# Shaping a nanobody against a bacterial HEPN domain

A methionine is the most distinctive residue of this site, a flexible, oily side chain on a helix studded with glutamates. It belongs to the target, a bacterial HEPN domain-containing protein. All structures and outcomes here are a model's predictions, not laboratory results.

Target sequence: MVDNKFTEQYLIFIVKAKQDLVLVREVLGSNTIAPEILLFHLQQAVEKLIKSLLTYNQVKFPKTHDLDDLVELAEENNIELPPLIERLTELTPYAVETRYAILHDELHDITEMLSETESFLMFVEDRVKMQLNV

Starting nanobody (VHH): QVQLVESGGGLVQAGGSLRLSCAASGYTENLGTMGWYRQAPGKERELVAGIVLRSGSTYYADSVKGRFTISRDNAKNTVYLQMNSLKPEDTAVYYCAAFSSTPDFNYYWGQGTQVTVSS

Folding the sequences together gives this model.
Amino acid sequence: MVDNKFTEQYLIFIVKAKQDLVLVREVLGSNTIAPEILLFHLQQAVEKLIKSLLTYNQVKFPKTHDLDDLVELAEENNIELPPLIERLTELTPYAVETRYAILHDELHDITEMLSETESFLMFVEDRVKMQLNV
Amino acid sequence: QVQLVESGGGLVQAGGSLRLSCAASGYTENLGTMGWYRQAPGKERELVAGIVLRSGSTYYADSVKGRFTISRDNAKNTVYLQMNSLKPEDTAVYYCAAFSSTPDFNYYWGQGTQVTVSS
């Protein structure tokens, strides 16, 4: 069997989520790049990771950037999500124009949000049966 | 270049307890998450518990919730898995894992430690 059958859509979402995470990592601590741009890419990564789980489980979803809606859909379909997802849904405002999304009392350390998103990636990779070779 | 060393596995009767330890060494500054996987014979490796080192956020598989507790000692670069109320179905090789996105998305694995729960 040819391994390129592993180009399933749920795997493509993971690859693209990793690309968002690479961007955030490479520019973390920049004095010239606005923090909300990094938060936008973290939101994009989380969105893609939830969509990976939905796609793997054959659940159709609307075109939305609202992470709460995607989480609710996953839960309605008995798709397990780790508790840290509650914090990650706080990224939803950064999917759109950030001037409406600045809630400084709810703003998180970008490094911490990156670490949480990377942990979610690890969770998703486990759940979509990606091989984790020893 | 990260090395993980597990300890604490062994043979225990059902209902008993074990505590696994995993010490990380080498270039540990970029580790984001550590956790425990297990693999029973003939089965795929599965994530049992994880902890985000920076925030302390934890995850547990449903099969171990309430019985297992993951914890960290960041000063020692060590994570622990306290396993209580052990069942024969918990029998597996337990692997410590660490995850870093730097420079690439890498998993680092320990050698594995056998946990055997007898009825």
């Amino acid at each position: 069997m040819v391994d390129n059958k592993f180009t399933e859509q749920y795997l493509i979402f993971i690859v693209k989520a990793k690309q968002d995470l690479v961007l955030v990592r490479e520019v973390l601590g920049s004095n010239t790049i606005a923090p909300e741009i990094l938060l936008f890419h973290l939101q994009q990564a989380v969105e893609k990771l939830i969509k990976s789980l939905l796609t793997y489980n054959q659940v159709k979803f609307p075109k939305t950037h609202d992470l709460d809606d995607l989480v609710e859909l996953a839960e309605e379909n008995n798709i397990e999500l780790p508790p840290l997802i509650e914090r990650l849904t706080e990224l939803t405002p950064y999917a759109v124009e950030t001037r409406y999304a600045i809630l400084h009392d709810e703003l998180h350390d970008i490094t911490e949000m990156l670490s949480e998103t990377e942990s979610f990636l690890m969770f998703v990779e486990d759940r979509v049966k990606m091989q984790l070779n020893v | 270049q990260v090395q993980l060393v597990e300890s604490g596995g062994g043979l225990v009767q059902a209902g008993g307890s074990l505590r696994l330890s995993c010490a990380a060494s080498g270039y540990t500054e970029n580790l984001g998450t550590m956790g425990w996987y297990r693999q029973a014979p003939g089965k795929e490796r599965e994530l049992v518990a994880g902890i985000v080192l920076r925030s302390g956020s934890t995850y547990y598989a449903d099969s171990v919730k309430g019985r297992f507790t993951i914890s960290r000692d960041n000063a020692k670069n060590t994570v622990y898995l306290q396993m209580n109320s052990l069942k024969p179905e918990d029998t597996a090789v337990y692997y410590c894992a660490a995850f870093s996105s730097t420079p690439d998305f890498n998993y680092y694995w320990g050698q594995g430690t056998q946990v055997t729960v007898s009825s």

Numbering runs sequentially along each chain, without an antibody scheme. The methionine is the target's Met122. Substitutions are always in the binder, and are carried forward only if they improve on the best design so far.

## 1. What does F105Y+Y107H do?

The pair is predicted to destabilize the complex severely. In CDR3, Phe105 rests against the target's Lys18, Leu21, Val22 and Leu121, while Tyr107 covers Met122 and hydrogen-bonds to Glu125. The variant has no dependable pose, and the loss cannot be assigned to either new ring.

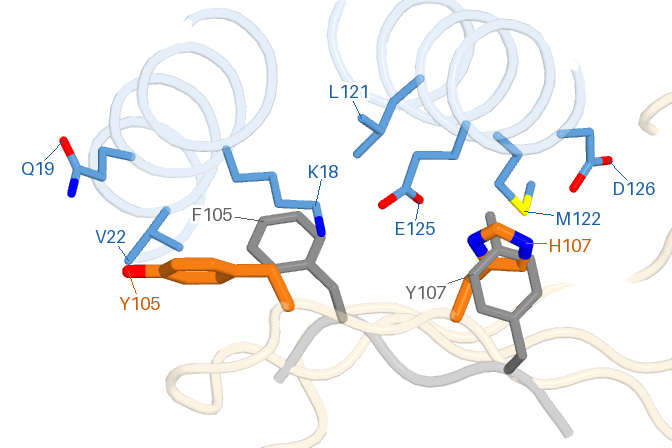
F105Y+Y107H near the target's Lys18, Val22, Met122 and Glu125, with old side chains gray, new ones orange and target residues blue. Only one of the repeated predictions is pictured each time, with dashes for its possible hydrogen bonds; the description keeps to bonds found in a majority of the models.

## 2. How does R54A fare?

It is a far poorer predicted binder. Arg54 in CDR2 forms a salt bridge with the target's Asp109 and lies along Thr111 and Glu112. Alanine has neither the reach nor the charge for this acidic edge, which may be why the placement becomes uncertain.

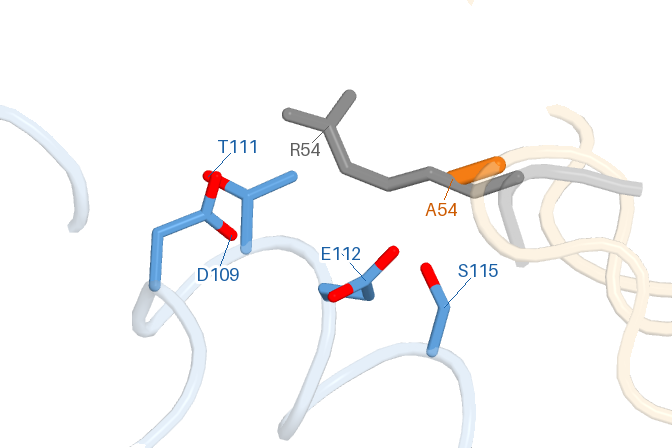
R54A beside the target's Asp109, Thr111 and Glu112.

## 3. What follows from S101E?

A large destabilization is predicted, with no clear docking. Ser101 in CDR3 hydrogen-bonds to the target's Glu118. Glutamate probably crowds a spot suited to a small hydroxyl, and would also bring two negative charges together.

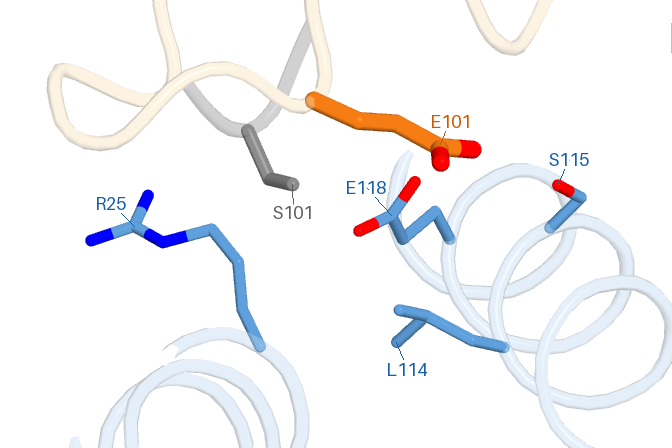
S101E, laid onto the earlier pose, near the target's Arg25 and Glu118.

## 4. What about F105Y alone?

This too is a much poorer predicted binder, so the tyrosine is damaging even without Y107H. The model cannot settle on a pose. An added hydroxyl may fit badly among the target's nonpolar Leu21, Val22 and Leu121.

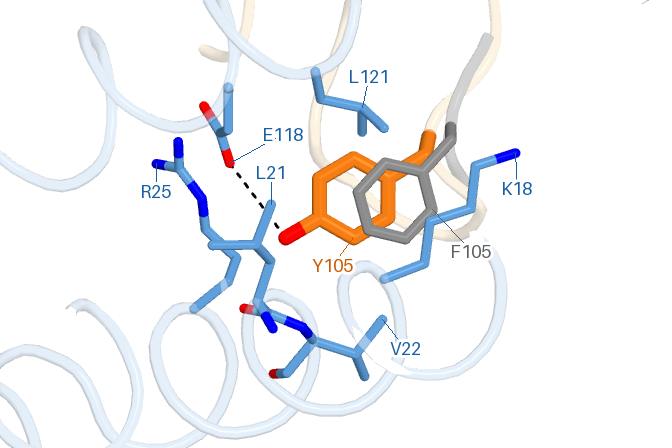
F105Y near the target's Leu21, Val22 and Leu121.

## 5. How does T33L+Y107G compare?

The complex is predicted to be greatly destabilized. Thr33 in CDR1 sits against the target's Ser119 and Met122. Leucine adds bulk there, while glycine removes the Tyr107 ring and its bond to Glu125. Either could account for the lack of a reliable pose.

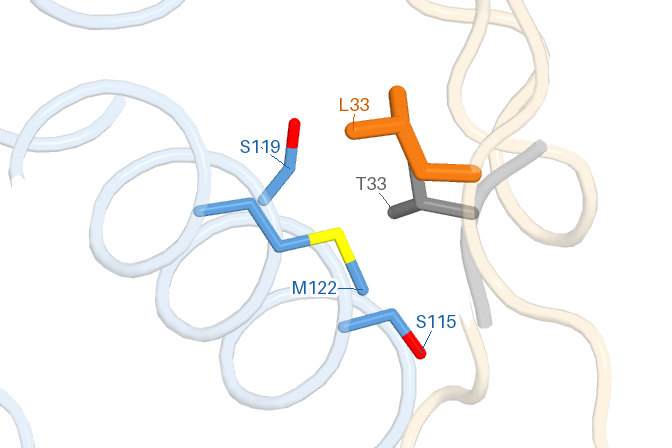
T33L near the target's Ser119 and Met122.

## 6. What is the effect of E29S?

The result is a far poorer predicted binder with no convincing placement. Glu29 in CDR1 has no lasting contact with the target, so the contacts do not explain this.

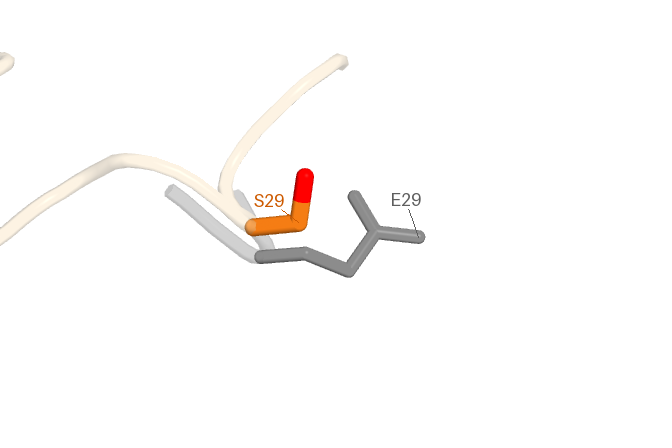
E29S, with no target residue near enough to draw.

## 7. Where does Y59L+Y107F lead?

Together they are predicted to destabilize the complex sharply. Tyr59 in CDR2 hydrogen-bonds to the target's Glu80 and Arg127 and leans on Pro82 and Phe123. Both substitutions remove a hydroxyl, including the one facing Glu125, and leucine also gives up a ring. The docking becomes unclear, but their effects cannot be separated.

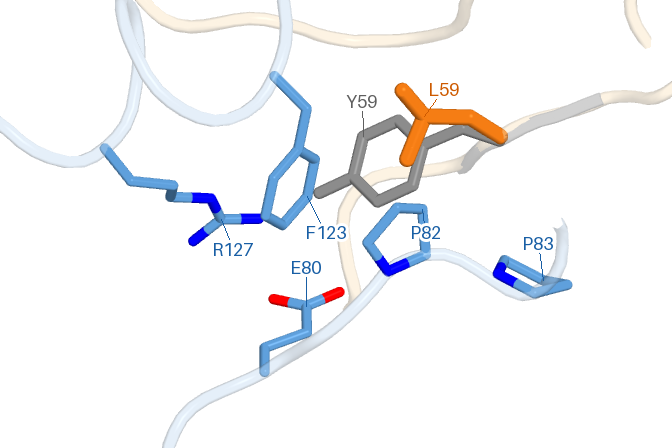
Y59L, laid onto the earlier pose, near the target's Glu80, Pro82, Phe123 and Arg127.

## 8. What does T33Q change?

It makes a poorer predicted binder. The nanobody adopts a different pose, with Gln33 against the target's Met130 instead of Ser119 and Met122. The longer side chain may not fit the original space. The starting nanobody remains the best design so far.

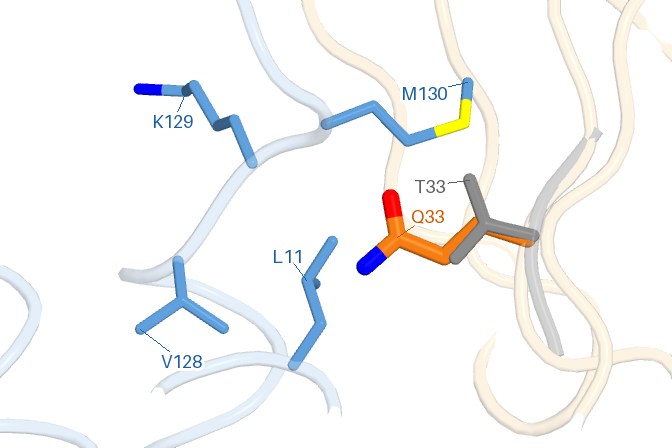
T33Q, with the old binder laid onto the new pose, near the target's Lys129 and Met130.

## 9. How does V52K+F99V turn out?

Predicted stability falls steeply, and no firm pose emerges. Val52 in CDR2 touches the target's Ser115, and Phe99 in CDR3 lies on Glu118 and Leu121. Lysine may be too long for the first site, or valine too short for the second.

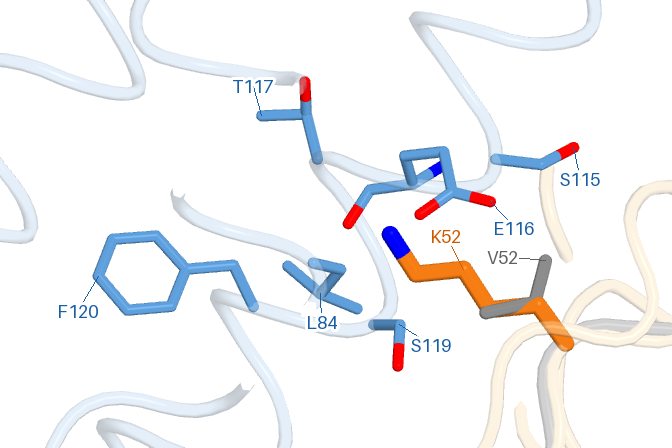
V52K, laid onto the earlier pose, near the target's Ser115, Glu116 and Ser119.

## 10. What comes of S55R+F105R?

This variant is a much poorer predicted binder, with its position unresolved. Ser55 in CDR2 touches the target's Glu112 and hydrogen-bonds to Glu116. Arginine would complement their charge but needs far more room, while Arg105 would bring charge to a largely oily patch near Lys18. Either could be responsible.

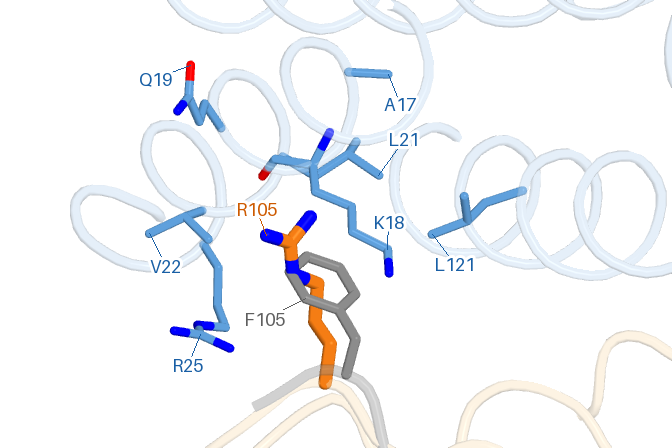
F105R, laid onto the earlier pose, near the target's Lys18, Leu21, Val22 and Leu121.

## 11. What happens with F105H?

It is predicted to destabilize the complex greatly, leaving no trustworthy pose. Histidine keeps a ring but, like tyrosine, adds polar atoms. In the starting arrangement, the target's Leu21, Val22 and Leu121 seem to suit plain phenylalanine better.

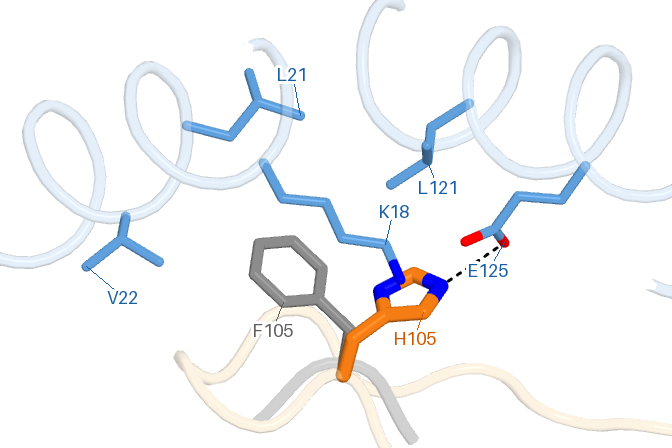
F105H near the target's Leu21, Val22 and Leu121.

## 12. How does F105W+Y107W perform?

It is a far poorer predicted binder that the model cannot place reliably. Tryptophan is bulkier than Phe105 on the target's Leu21 patch, and lacks the hydroxyl that Tyr107 offers Glu125. Neither substitution can be singled out.

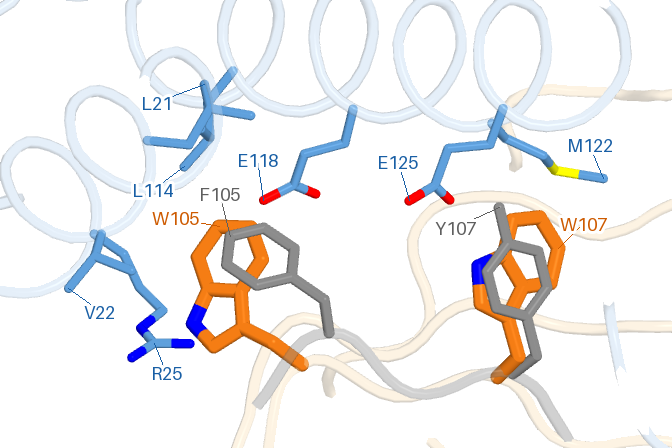
F105W+Y107W, laid onto the earlier pose, near the target's Leu21, Val22, Met122 and Glu125.

## 13. What does V52L+T102Y bring?

A major destabilization is predicted, and the pose becomes doubtful. Val52 meets the target's Ser115, and Thr102 in CDR3 meets Arg25. Both replacements are larger, so crowding at either place is plausible.

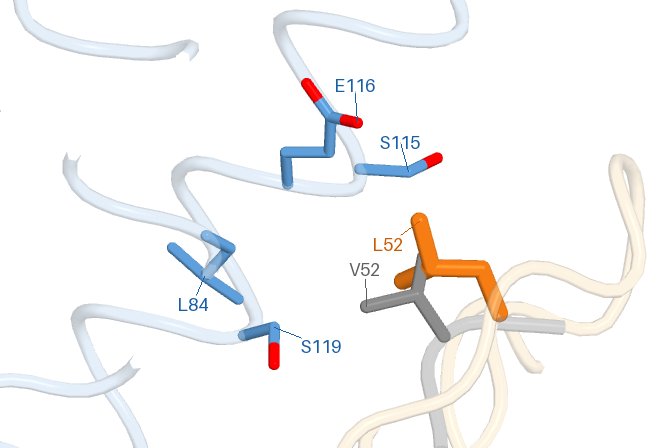
V52L near the target's Ser115, Glu116 and Ser119.

## 14. How does T33I+F105Y fare?

The pair gives a much poorer predicted binder without a settled pose. Isoleucine would enlarge the side chain facing the target's Ser119 and Met122. Since F105Y alone causes a large loss, this trial says little about T33I.

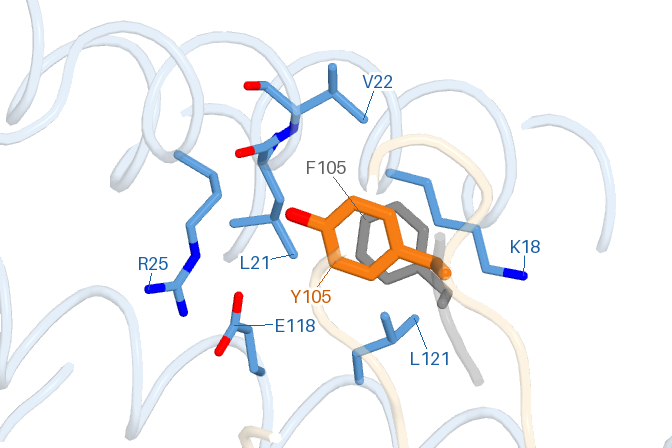
F105Y near the target's Lys18, Leu21, Val22 and Leu121.

## 15. What follows from P103Q?

The complex is predicted to be strongly destabilized, with no clear docking. Pro103 in CDR3 has no persistent target contact to explain this, though proline's rigid backbone may help shape the loop.

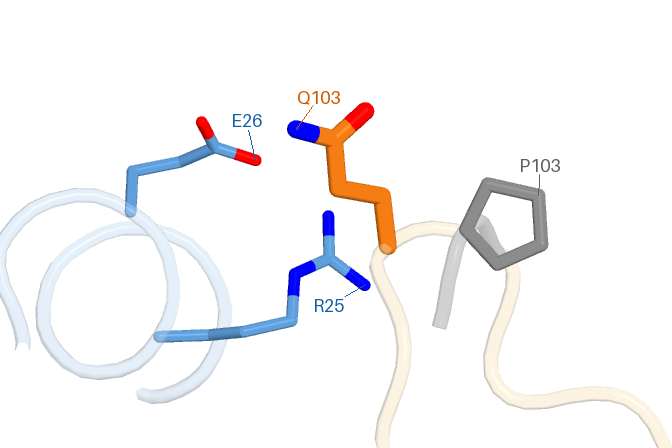
P103Q, laid onto the earlier pose, near the target's Arg25 and Glu26.

## 16. What does S55H+S101R do?

It yields a far poorer predicted binder of uncertain placement. The two serines hydrogen-bond to the target's Glu116 and Glu118, respectively. Both opposite and like charges have now done badly at binder position 101, which hints that size matters, although S55H could cause this loss. The starting design still stands.

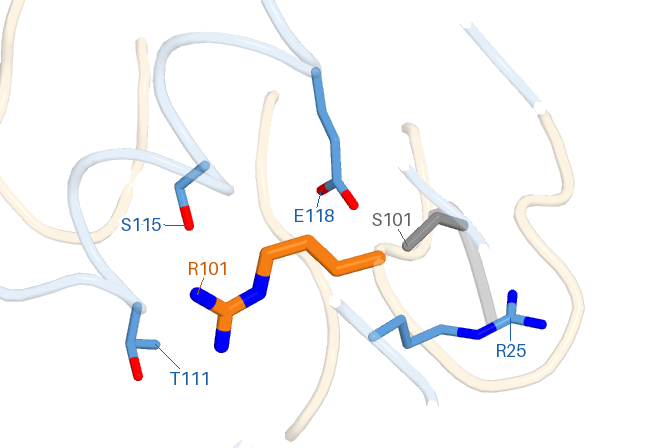
S101R, laid onto the earlier pose, near the target's Arg25, Ser115 and Glu118.

## 17. How does T33A+D104G compare?

The pair is predicted to stabilize the complex greatly, and both substitutions are carried forward. Ala33 keeps the contact with the target's Ser119 but no longer touches Met122. Position 104 in CDR3 has no steady contact as either aspartate or glycine.

Elsewhere, the binder's Asn30 now rests on Arg25 and forms a backbone hydrogen bond with it, and Ser101 reaches Leu21. Phe105 leaves Lys18, Leu21 and Val22, so those contacts prove dispensable here. Alanine may let the binder sit closer, while glycine removes a negative charge and may let CDR3 rearrange. Neither is tested alone, so the credit belongs to the pair.

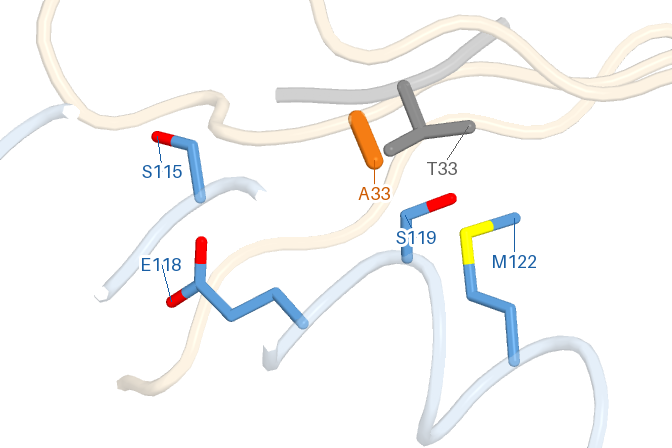
T33A near the target's Glu118, Ser119 and Met122.

## 18. What is the effect of V52A?

Added to T33A+D104G, it gives a better predicted binder and is kept. Ala52 touches the target's Ser115 and Glu116, as valine does in the best design so far. The backbones of the binder's Gly32 and Leu53 gain hydrogen bonds to Ser115, and Ala33 reaches Glu118.

The smaller side chain probably lets the loops approach the helix more closely. The gain comes despite losing Arg54's salt bridge to the target's Asp109 and Tyr59's hydrogen bond to Arg127.

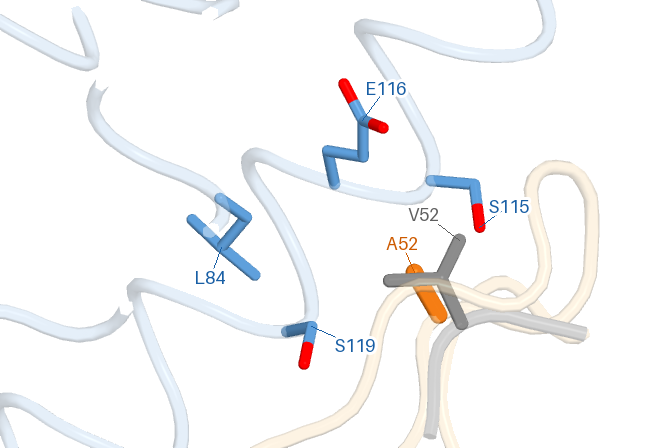
V52A near the target's Ser115, Glu116 and Ser119.

## What this target wants from a binder

The best design overall carries T33A+V52A+D104G. It is a far better predicted binder than the start, with a confidently modelled interface.

Final sequence: QVQLVESGGGLVQAGGSLRLSCAASGYTENLGAMGWYRQAPGKERELVAGIALRSGSTYYADSVKGRFTISRDNAKNTVYLQMNSLKPEDTAVYYCAAFSSTPGFNYYWGQGTQVTVSS

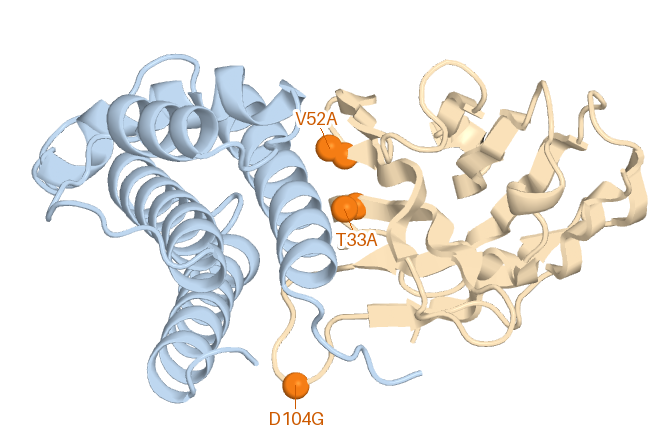
The whole final complex, with the target pale blue, the binder pale orange and the side chains that differ from the start as orange spheres.

The predictions favor a close fit to the target helix running from Thr111 to Asp126. Small binder residues suit its middle: Ala52, and Ala33 as tested alongside Gly104. The backbones of Gly32, Leu53 and Arg54 hydrogen-bond to the target's Ser115, and Arg54's long side chain lies along Thr111 and Glu112.

Hydroxyls serve the target's glutamates, with Ser55 and Ser57 bonding to Glu116, Ser101 to Glu118, and Tyr107 to Glu125. Aromatic rings cover the nonpolar surface: Tyr37, Phe99 and Tyr107 surround the target's Met122, Tyr59 lies on Pro82, Leu84 and Phe123, and Trp109 on Leu132 and Val134. At the edges, the binder's Lys65 pairs with Glu80, and Pro103 meets Val22 and Glu26. Many of these roles are modelled but never tested singly.

In the starting design, the predictions disfavor glutamine at 33, alanine at 54, glutamate at 101, and tyrosine or histidine at 105. They also disfavor E29S and P103Q, although neither position has a steady target contact there. More tentatively, since much of the evidence comes from paired substitutions, they argue against added bulk at binder positions 33, 52, 55 and 101.